Q: The target is the F-type H+-transporting ATPase subunit delta from Verrucomicrobiota.

Target sequence: MKISRQARRKAKALFRLCLEGEVLDPERVRRVVGALIDQKPRGYLAILHRLRQLIAYRIAEKTLSIESAAPLPDEGRSLFAELEARYGPALEKRYSVRPELIGGIRIQRGSTVWDGSINRRLQTLATSLA

Starting antibody Fv, with heavy (HC) and light (LC) chains each numbered sequentially: VH: QVQLLESGAELARPGASVKLSCKASGYTSTGYWMQWVRQRPGQGLEWIGAIIPASGTTRYSQKFKGKATLTADTSSSTASMQLSSLASEDSAVYYCARDLSFNSYWGQGTSVTVSS VL: DIQMTQSPSSLSASLGGKVTITCKANQDLLPGLAWYQHKPGKGPRLLIYYVTNLESGISSRFSGSGSGRDYSFSISNLEPEDAATYYCLQLLGTTLTFGGGTKLEIK

Structure prediction before any mutation:
């Protein structure tokens, strides 16, 4: 379904209201969405649809995941700390073991993927953090 | 608990500059807006601007562009506002605040007096 | 900056009465509007957020309503402590704007 320019602009403004500064606040999200649902302004369903997309994108942008071929000694805690120091804090951190990786580590932050189980850059990082 | 402690009263001459400070405690995120608001004697509240300490991102009311400069020092948890080219119209109480929409917290206010 | 027109600029009312204050914006604000109370010698106090919601610790004598560009704020069963200046604040823009204020006197 095509979302109107007006609905997109309103959703973007409401998304800013869901933030405290740069921080997405679940309580603000709940209260903003609740106000929209209770008052049902014209086109609010399209606005909600777009707002949900913006929130989902922001959450994904702030999610940091590490997958390794073999279990890391500390379940990736040191690597998470280093990545957050370098690239900023994450809303969610996920660690898993994926034996399909041929030695090494896959790191993902938002849409950025460092997938180089043999890749020199990723192997250097893994060695320096191991 | 969140606390905002503002610097002490200022007395300044016309044309001078002053720097007001607001020290935050009771929360850990530097990604929140720190807001600045003033009230001149006998006048209403005026929003001046805001800063995100972590990034240095600022927003200013059109009226206060060129008058106010917002900065922040995350290591000391302090936001600052410099007021330049002071005139008698700048005599006011200046507040810092965190979050103006819900669960707001306000400093005690800093009085600035500009007199010749 | 979003423009806000608050009216009236002042009013007087009797104890136990009810008053209503309005704000009009030059664009749709829903739900990004708040109401503040300000007394001499004290910092501003948030009363109502997101048009209709009472802040924690605020009496249910205060209420808010509105949508689009038009918003109202009411105080029922007026008490002496309600003498203050009241402001709407728009929260939706990239910059914020207070209304011009309404000074309430209690007879």
């Amino acid at each position: 379904m095509k979302i109107s320019r007006q609905a997109r602009r309103k959703a973007k403004a409401l998304f800013r209201l869901c933030l405290e500064g740069e921080v997405l606040d679940p309580e603000r999200v709940r209260r903003v969405v609740g106000a929209l649902i209770d008052q049902k302004p014209r086109g609010y369903l399209a606005i909600l649809h777009r707002l949900r997309q913006l929130i989902a994108y922001r959450i994904a942008e702030k999610t940091l995941s590490i997958e390794s071929a073999a279990p890391l000694p500390d379940e990736g805690r040191s690597l998470f700390a280093e990545l957050e120091a370098r690239y900023g804090p994450a809303l969610e951190k996920r660690y898993s073991v994926r034996p399909e990786l041929i030695g090494g580590i896959r790191i993902q932050r938002g849409s950025t993927v460092w997938d180089g189980s043999i890749n020199r850059r990723l192997q250097t990082l893994a060695t320096s953090l191991a | 608990q969140v606390q905002l402690l503002e610097s002490g009263a200022e007395l300044a001459r016309p044309g001078a500059s002053v720097k007001l400070s607001c020290k935050a405690s009771g929360y850990t995120s530097t990604g929140y807006w720190m807001q600045w608001v003033r009230q001149r004697p006998g006048q209403g509240l005026e929003w001046i601007g805001a800063i995100i300490p972590a990034s240095g991102t600022t927003r200013y009311s059109q009226k206060f562009k060129g008058k106010a400069t917002l900065t922040a020092d995350t290591s000391s948890s302090t936001a600052s506002m410099q007021l330049s080219s002071l005139a008698s119209e700048d005599s006011a109480v200046y507040y810092c605040a965190r979050d103006l929409s819900f669960n707001s917290y306000w400093g005690q206010g800093t009085s600035v007096t500009v007199s010749s | 900056d979003i423009q806000m027109t608050q009216s009236p600029s002042s009013l007087s009312a009797s104890l136990g009465g009810k008053v209503t204050i309005t704000c009009k914006a030059n664009q749709d604000l829903l739900p990004g509007l708040a109401w503040y109370q300000h007394k001499p010698g004290k910092g501003p106090r948030l009363l109502i957020y997101y048009v209709t919601n009472l802040e924690s610790g605020i009496s249910s004598r205060f209420s808010g309503s509105g949508s689009g560009r038009d918003y109202s704020f009411s105080i029922s069963n007026l008490e002496p402590e309600d003498a203050a200046t009241y402001y709407c604040l728009q929260l939706l823009g990239t910059t914020l704007t207070f209304g011009g204020g309404t000074k309430l006197e209690i007879k």

A: Nothing here is measured; every structure and every effect on binding is a model's prediction.

Q: The first trial is HC Y32D/I52V/D99P with LC D28N. HC Y32 and I52 rest on the target's E20–V23 loop, while HC D99 and LC D28 form salt bridges with target R28 and K10. Do these swaps weaken the interaction?

A: Yes, the predicted interaction weakens greatly, and no reliable pose emerges. Removing both bridges and placing an acid near target E20 are plausible causes. The starting design stays the reference.

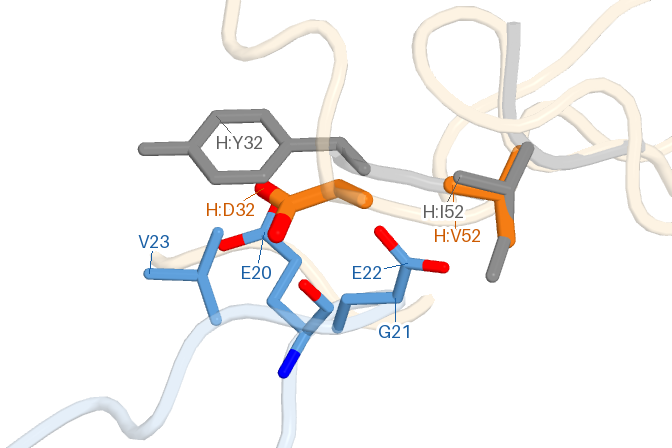
HC Y32D/I52V overlaid on the earlier pose by target E20–V23, with old side chains gray, new ones orange and the target blue. Throughout, dashed lines are the polar contacts of just the one model drawn; the discussion ignores those that don't recur across predictions.

Q: HC S55 (CDR-H2) hydrogen-bonds to target E22. LC L92 (CDR-L3) touches target A13, and its backbone bonds to R16. Is HC S55N with LC L92W expected to increase affinity?

A: No; a decrease is expected. The pose is uncertain, but tryptophan may be too bulky against this helix, or asparagine may disturb the bond to target E22.

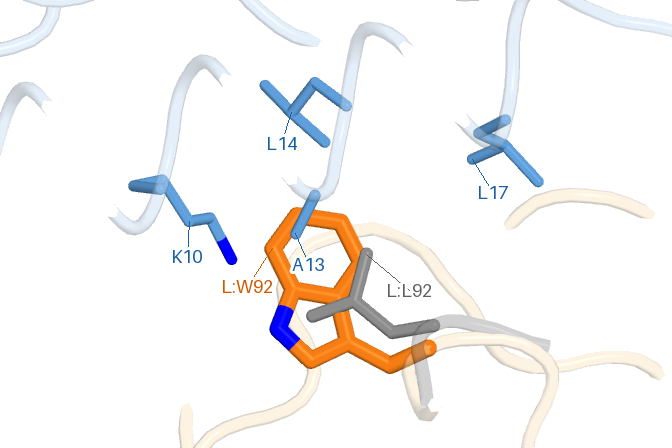
LC L92W overlaid on the earlier pose near target K10, A13, L14 and L17.

Q: Framework residue LC Y49 lies against target R31 and hydrogen-bonds to it. Is LC D28Y/Y49F with HC S55T/D99E, which also alters both bridging aspartates and the serine at target E22, deleterious to binding?

A: Yes, it is predicted to be highly deleterious, with no dependable pose. LC Y28 has no charge to offer and LC F49 no hydroxyl, so lost polar pairings may be responsible.

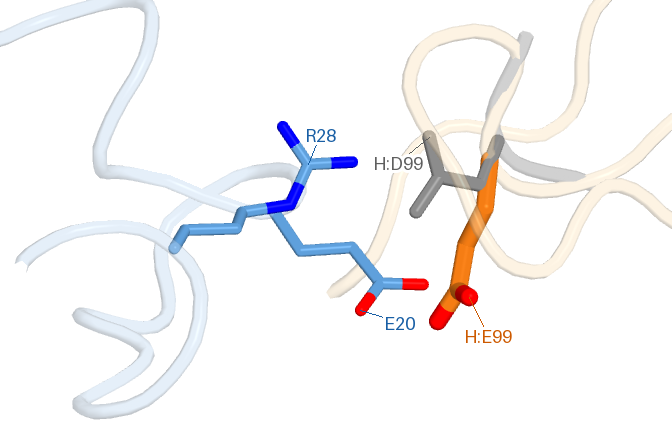
HC D99E overlaid on the earlier pose near target E20 and R28.

Q: HC F102 (CDR-H3) leans on target E27, R28 and R31. LC L29 grazes target K10, and LC G32 and L91 graze target L17. Verdict on HC F102G with LC L29A/G32S/L91G?

A: Detrimental, by prediction, and the binder cannot be placed confidently. Stripping away the ring and two leucines probably costs both packing and loop support.

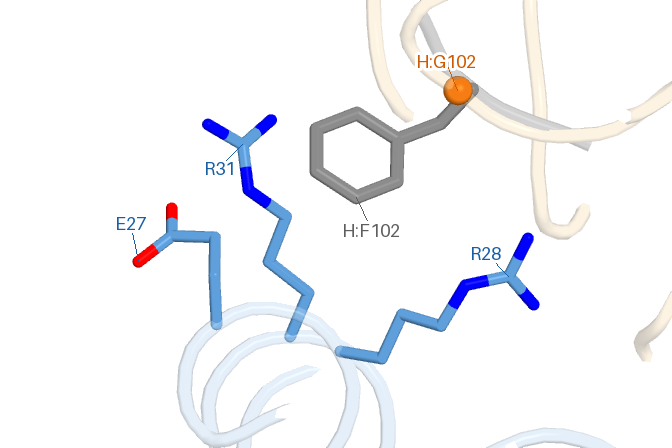
HC F102G overlaid on the earlier pose near target E27, R28 and R31.

Q: LC Y50 (CDR-L2) covers target L17, R31 and V32, and LC D28 (CDR-L1) pairs with target K10. Is LC D28E/Y50Q an upgrade or a downgrade?

A: A large predicted downgrade, without a trustworthy pose. Glutamine may cover that largely nonpolar patch poorly, and glutamate keeps the charge but changes its reach.

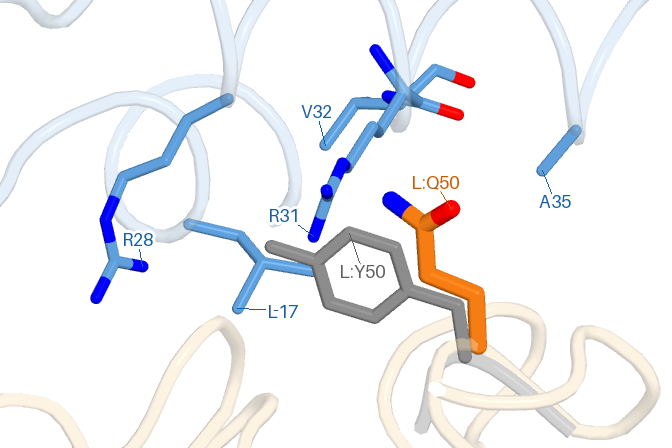
LC Y50Q near target L17, R28, R31, V32 and A35.

Q: HC D99 (CDR-H3) bridges to target R28 but also sits near the like-charged E20. LC Y49 contacts target R31. Should HC D99N with LC Y49R bind worse than the reference?

A: Yes, it is predicted to bind worse, and its pose is unresolved. Any relief near target E20 may be outweighed by giving up the bridge and setting one arginine against another.

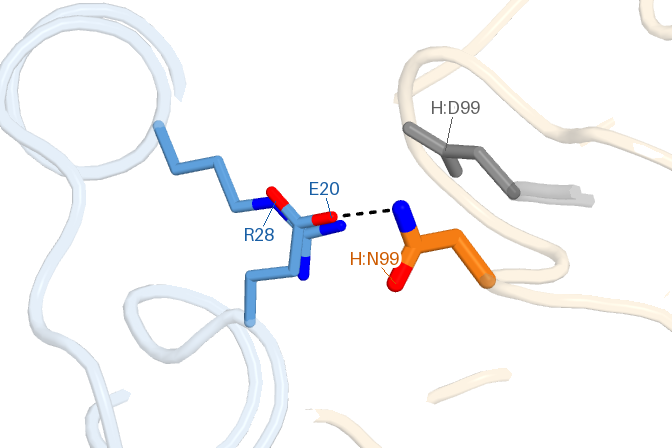
HC D99N near target E20 and R28.

Q: HC I52 (CDR-H2) touches target G21 and E22, and LC P31 (CDR-L1) touches target L14, L17 and A35. Does HC I52L with LC P31I weaken the interaction?

A: No, the modelled interaction tightens greatly, and this becomes the reference. HC L52 keeps the same partners, while LC I31 meets target L14, V32, A35 and L36. LC L30 gains packing on target K10 and L14, and LC Y50 on A35, although HC G31 and S55 lose their bonds to target E22. Isoleucine probably fills the hydrophobic groove between the helices better, but neither swap is tested alone.

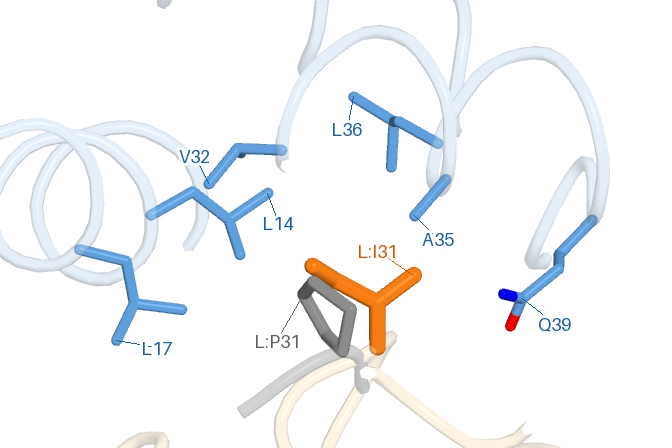
LC P31I among target L14, L17, V32, A35, L36 and Q39.

Q: HC L52 sits on the target's loop, HC F102 on its R28 and R31, LC D28 by its K10 and LC I31 in its groove. Is HC L52M/F102N with LC D28L/I31L expected to increase affinity?

A: No; a steep decrease is expected, with no credible pose. Losing the ring and the acid could explain it, so this says little about leucine in the groove.

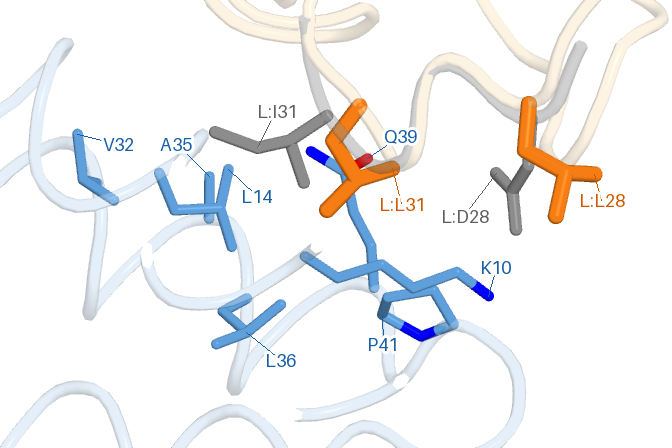
LC D28L/I31L overlaid on the earlier pose near target K10, L14, V32, A35 and L36.

Q: HC Y32 (CDR-H1) touches target E20, LC L30 touches target K10 and L14, and LC L92 meets target A13 and R16. LC L96 has no steady contact. Is HC Y32H with LC L30V/L92F/L96Y deleterious?

A: No; it is predicted to be advantageous, and all four swaps enter the reference. HC H32 adds a hydrogen bond to target E20. LC V30 meets target K10, P41 and I47, and LC F92 extends over target R9 and K10 while retaining the earlier contacts. LC Y96 still has no steady partner. Elsewhere, LC Q27 bonds to target R9 and LC T52 reaches target Q39. The histidine's bond and the phenylalanine's broader cover may both help, though the credit cannot be divided.

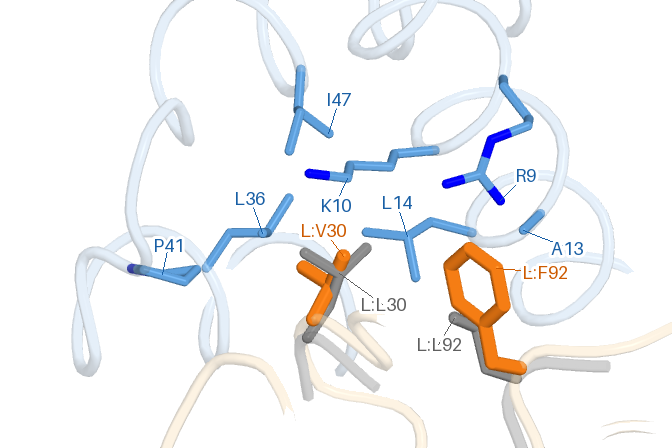
LC L30V/L92F near target R9, K10, A13, L14, P41 and I47.

Q: HC G31 (CDR-H1) now bonds backbone to backbone with target G21, and LC N53 (CDR-L2) brushes target A35 and Q39. Verdict on HC G31R with LC N53R?

A: Neutral in the predictions, so the reference stands. The backbone bond survives, and LC R53 bridges to target D38, bonds to the G34 backbone and touches A35. LC Y49, however, stops packing on target R31. An exposed salt bridge may gain little over contact with water.

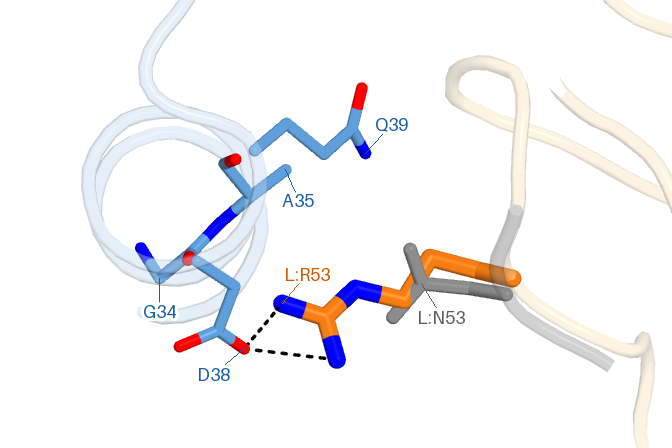
LC N53R near target G34, A35, D38 and Q39.

Q: HC F102 lies on target R28 and R31, while LC G93 (CDR-L3) only skims target R16. Is HC F102I with LC G93E an upgrade or a downgrade?

A: A major predicted downgrade. The pose shifts, neither new residue holds a steady contact, and LC F92 loses its backbone bond to target R16. The arginines may need a flat ring, or CDR-L3 may need glycine's flexibility.

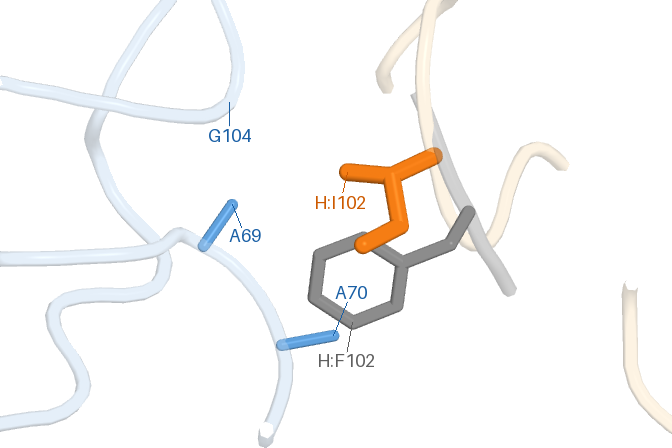
HC F102I, with the old binder overlaid on the new pose, near target A69, A70 and G104.

Q: HC L52 contacts the target's loop and HC F102 its two arginines. LC F92 spans target R9, K10 and A13, and LC T94 touches target R16. Should HC L52A/F102W with LC F92W/T94N bind worse than the reference?

A: Yes, far worse by prediction, with no settled pose. The tryptophans may crowd their sites, while alanine offers the loop less surface.

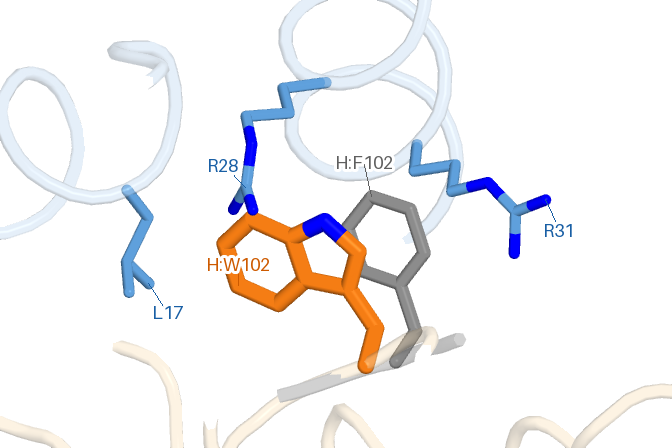
HC F102W overlaid on the earlier pose near target L17, R28 and R31.

Q: LC I31 and Y50 share target V32 and A35, LC T52 hydrogen-bonds to target Q39, and HC F102 covers target R28 and R31. Does HC F102E with LC I31F/Y50W/T52L weaken the interaction?

A: Yes, severely in the model, which finds no convincing pose. Larger rings may overfill the groove, leucine lacks threonine's hydroxyl, and glutamate's charge may not make up for the lost ring.

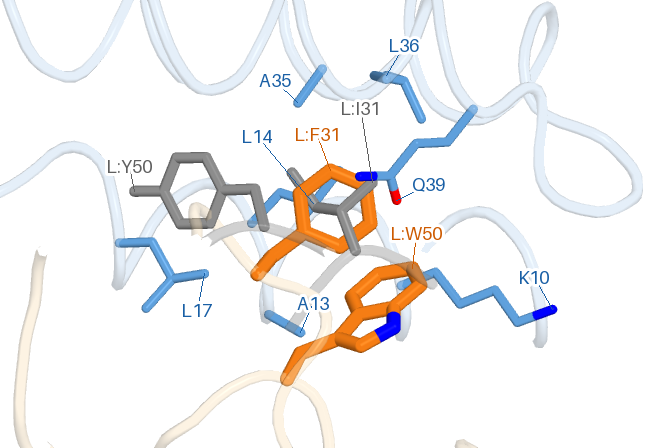
LC I31F/Y50W near target L14, L17, A35, L36 and Q39.

Q: LC V30 nestles against target K10, P41 and I47, and HC G31 bonds to the target's G21 backbone. Is HC G31D with LC V30W expected to increase affinity?

A: No; a large decrease is expected. The backbone bond persists and LC W30 additionally reaches target L14, L36 and Y44, but LC Q27 loses its bond to target R9 and LC T52 its packing on Q39. The contacts do not fully explain the drop. Tryptophan may displace its neighbors, or the acidic target loop may repel aspartate.

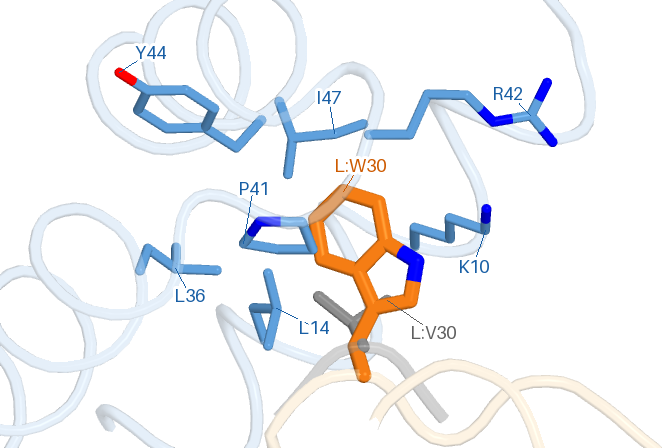
LC V30W among target K10, L14, L36, P41, Y44 and I47.

Q: HC L52 rests on target G21 and E22, and LC Q27 (CDR-L1) hydrogen-bonds to target R9. Is HC L52F with LC Q27N deleterious?

A: Yes, strongly so in the prediction, and the pose is in doubt. Phenylalanine may crowd the loop, and asparagine may fall short of target R9.

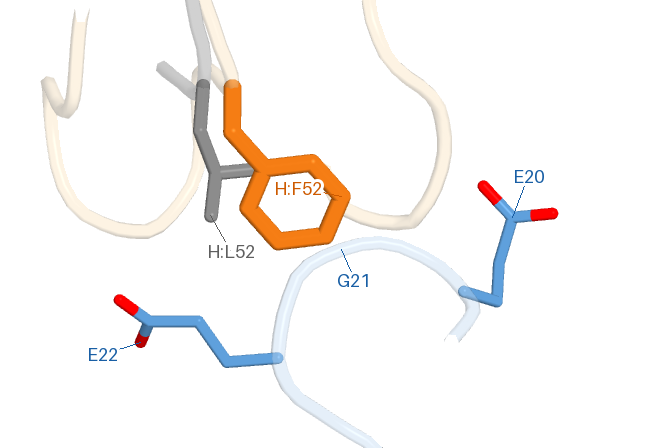
HC L52F overlaid on the earlier pose near target E20, G21 and E22.

Q: Which design is best overall?

A: The one carrying HC Y32H/I52L and LC L30V/P31I/L92F/L96Y. It is predicted to bind far better than the start, with a confidently modelled interface.

Final sequence: VH: QVQLLESGAELARPGASVKLSCKASGYTSTGHWMQWVRQRPGQGLEWIGAILPASGTTRYSQKFKGKATLTADTSSSTASMQLSSLASEDSAVYYCARDLSFNSYWGQGTSVTVSS VL: DIQMTQSPSSLSASLGGKVTITCKANQDLVIGLAWYQHKPGKGPRLLIYYVTNLESGISSRFSGSGSGRDYSFSISNLEPEDAATYYCLQLFGTTYTFGGGTKLEIK

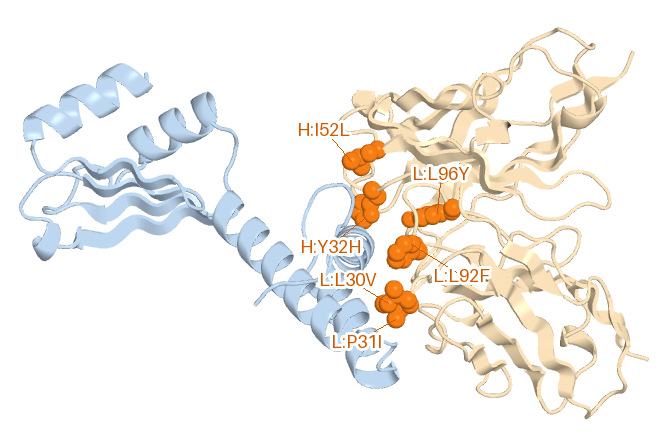
The final complex, with the target pale blue, the binder pale orange and side chains that differ from the start as orange spheres.

Q: What does this target want from a binder?

A: The predictions favor medium-sized aliphatic side chains at LC 30 and 31, with isoleucine in the groove lined by target L14, V32 and A35. They favor aromatic rings along the helices: LC F92 over target R9, K10 and A13, LC Y49 and Y50 at target R31, and HC F102 across target R28 and R31. Aspartates at LC 28 and HC 99 pair with target K10 and R28, and LC Q27 and T52 supply hydrogen bonds to target R9 and Q39. The target's E20–E22 loop suits histidine at HC 32 and leucine at HC 52.

They disfavor variants that replace those aspartates or HC F102, add acids beside that loop, or introduce tryptophan at the interface. Extra contacts alone do not ensure a predicted gain. Because every trial combines swaps, each single-position preference remains an inference.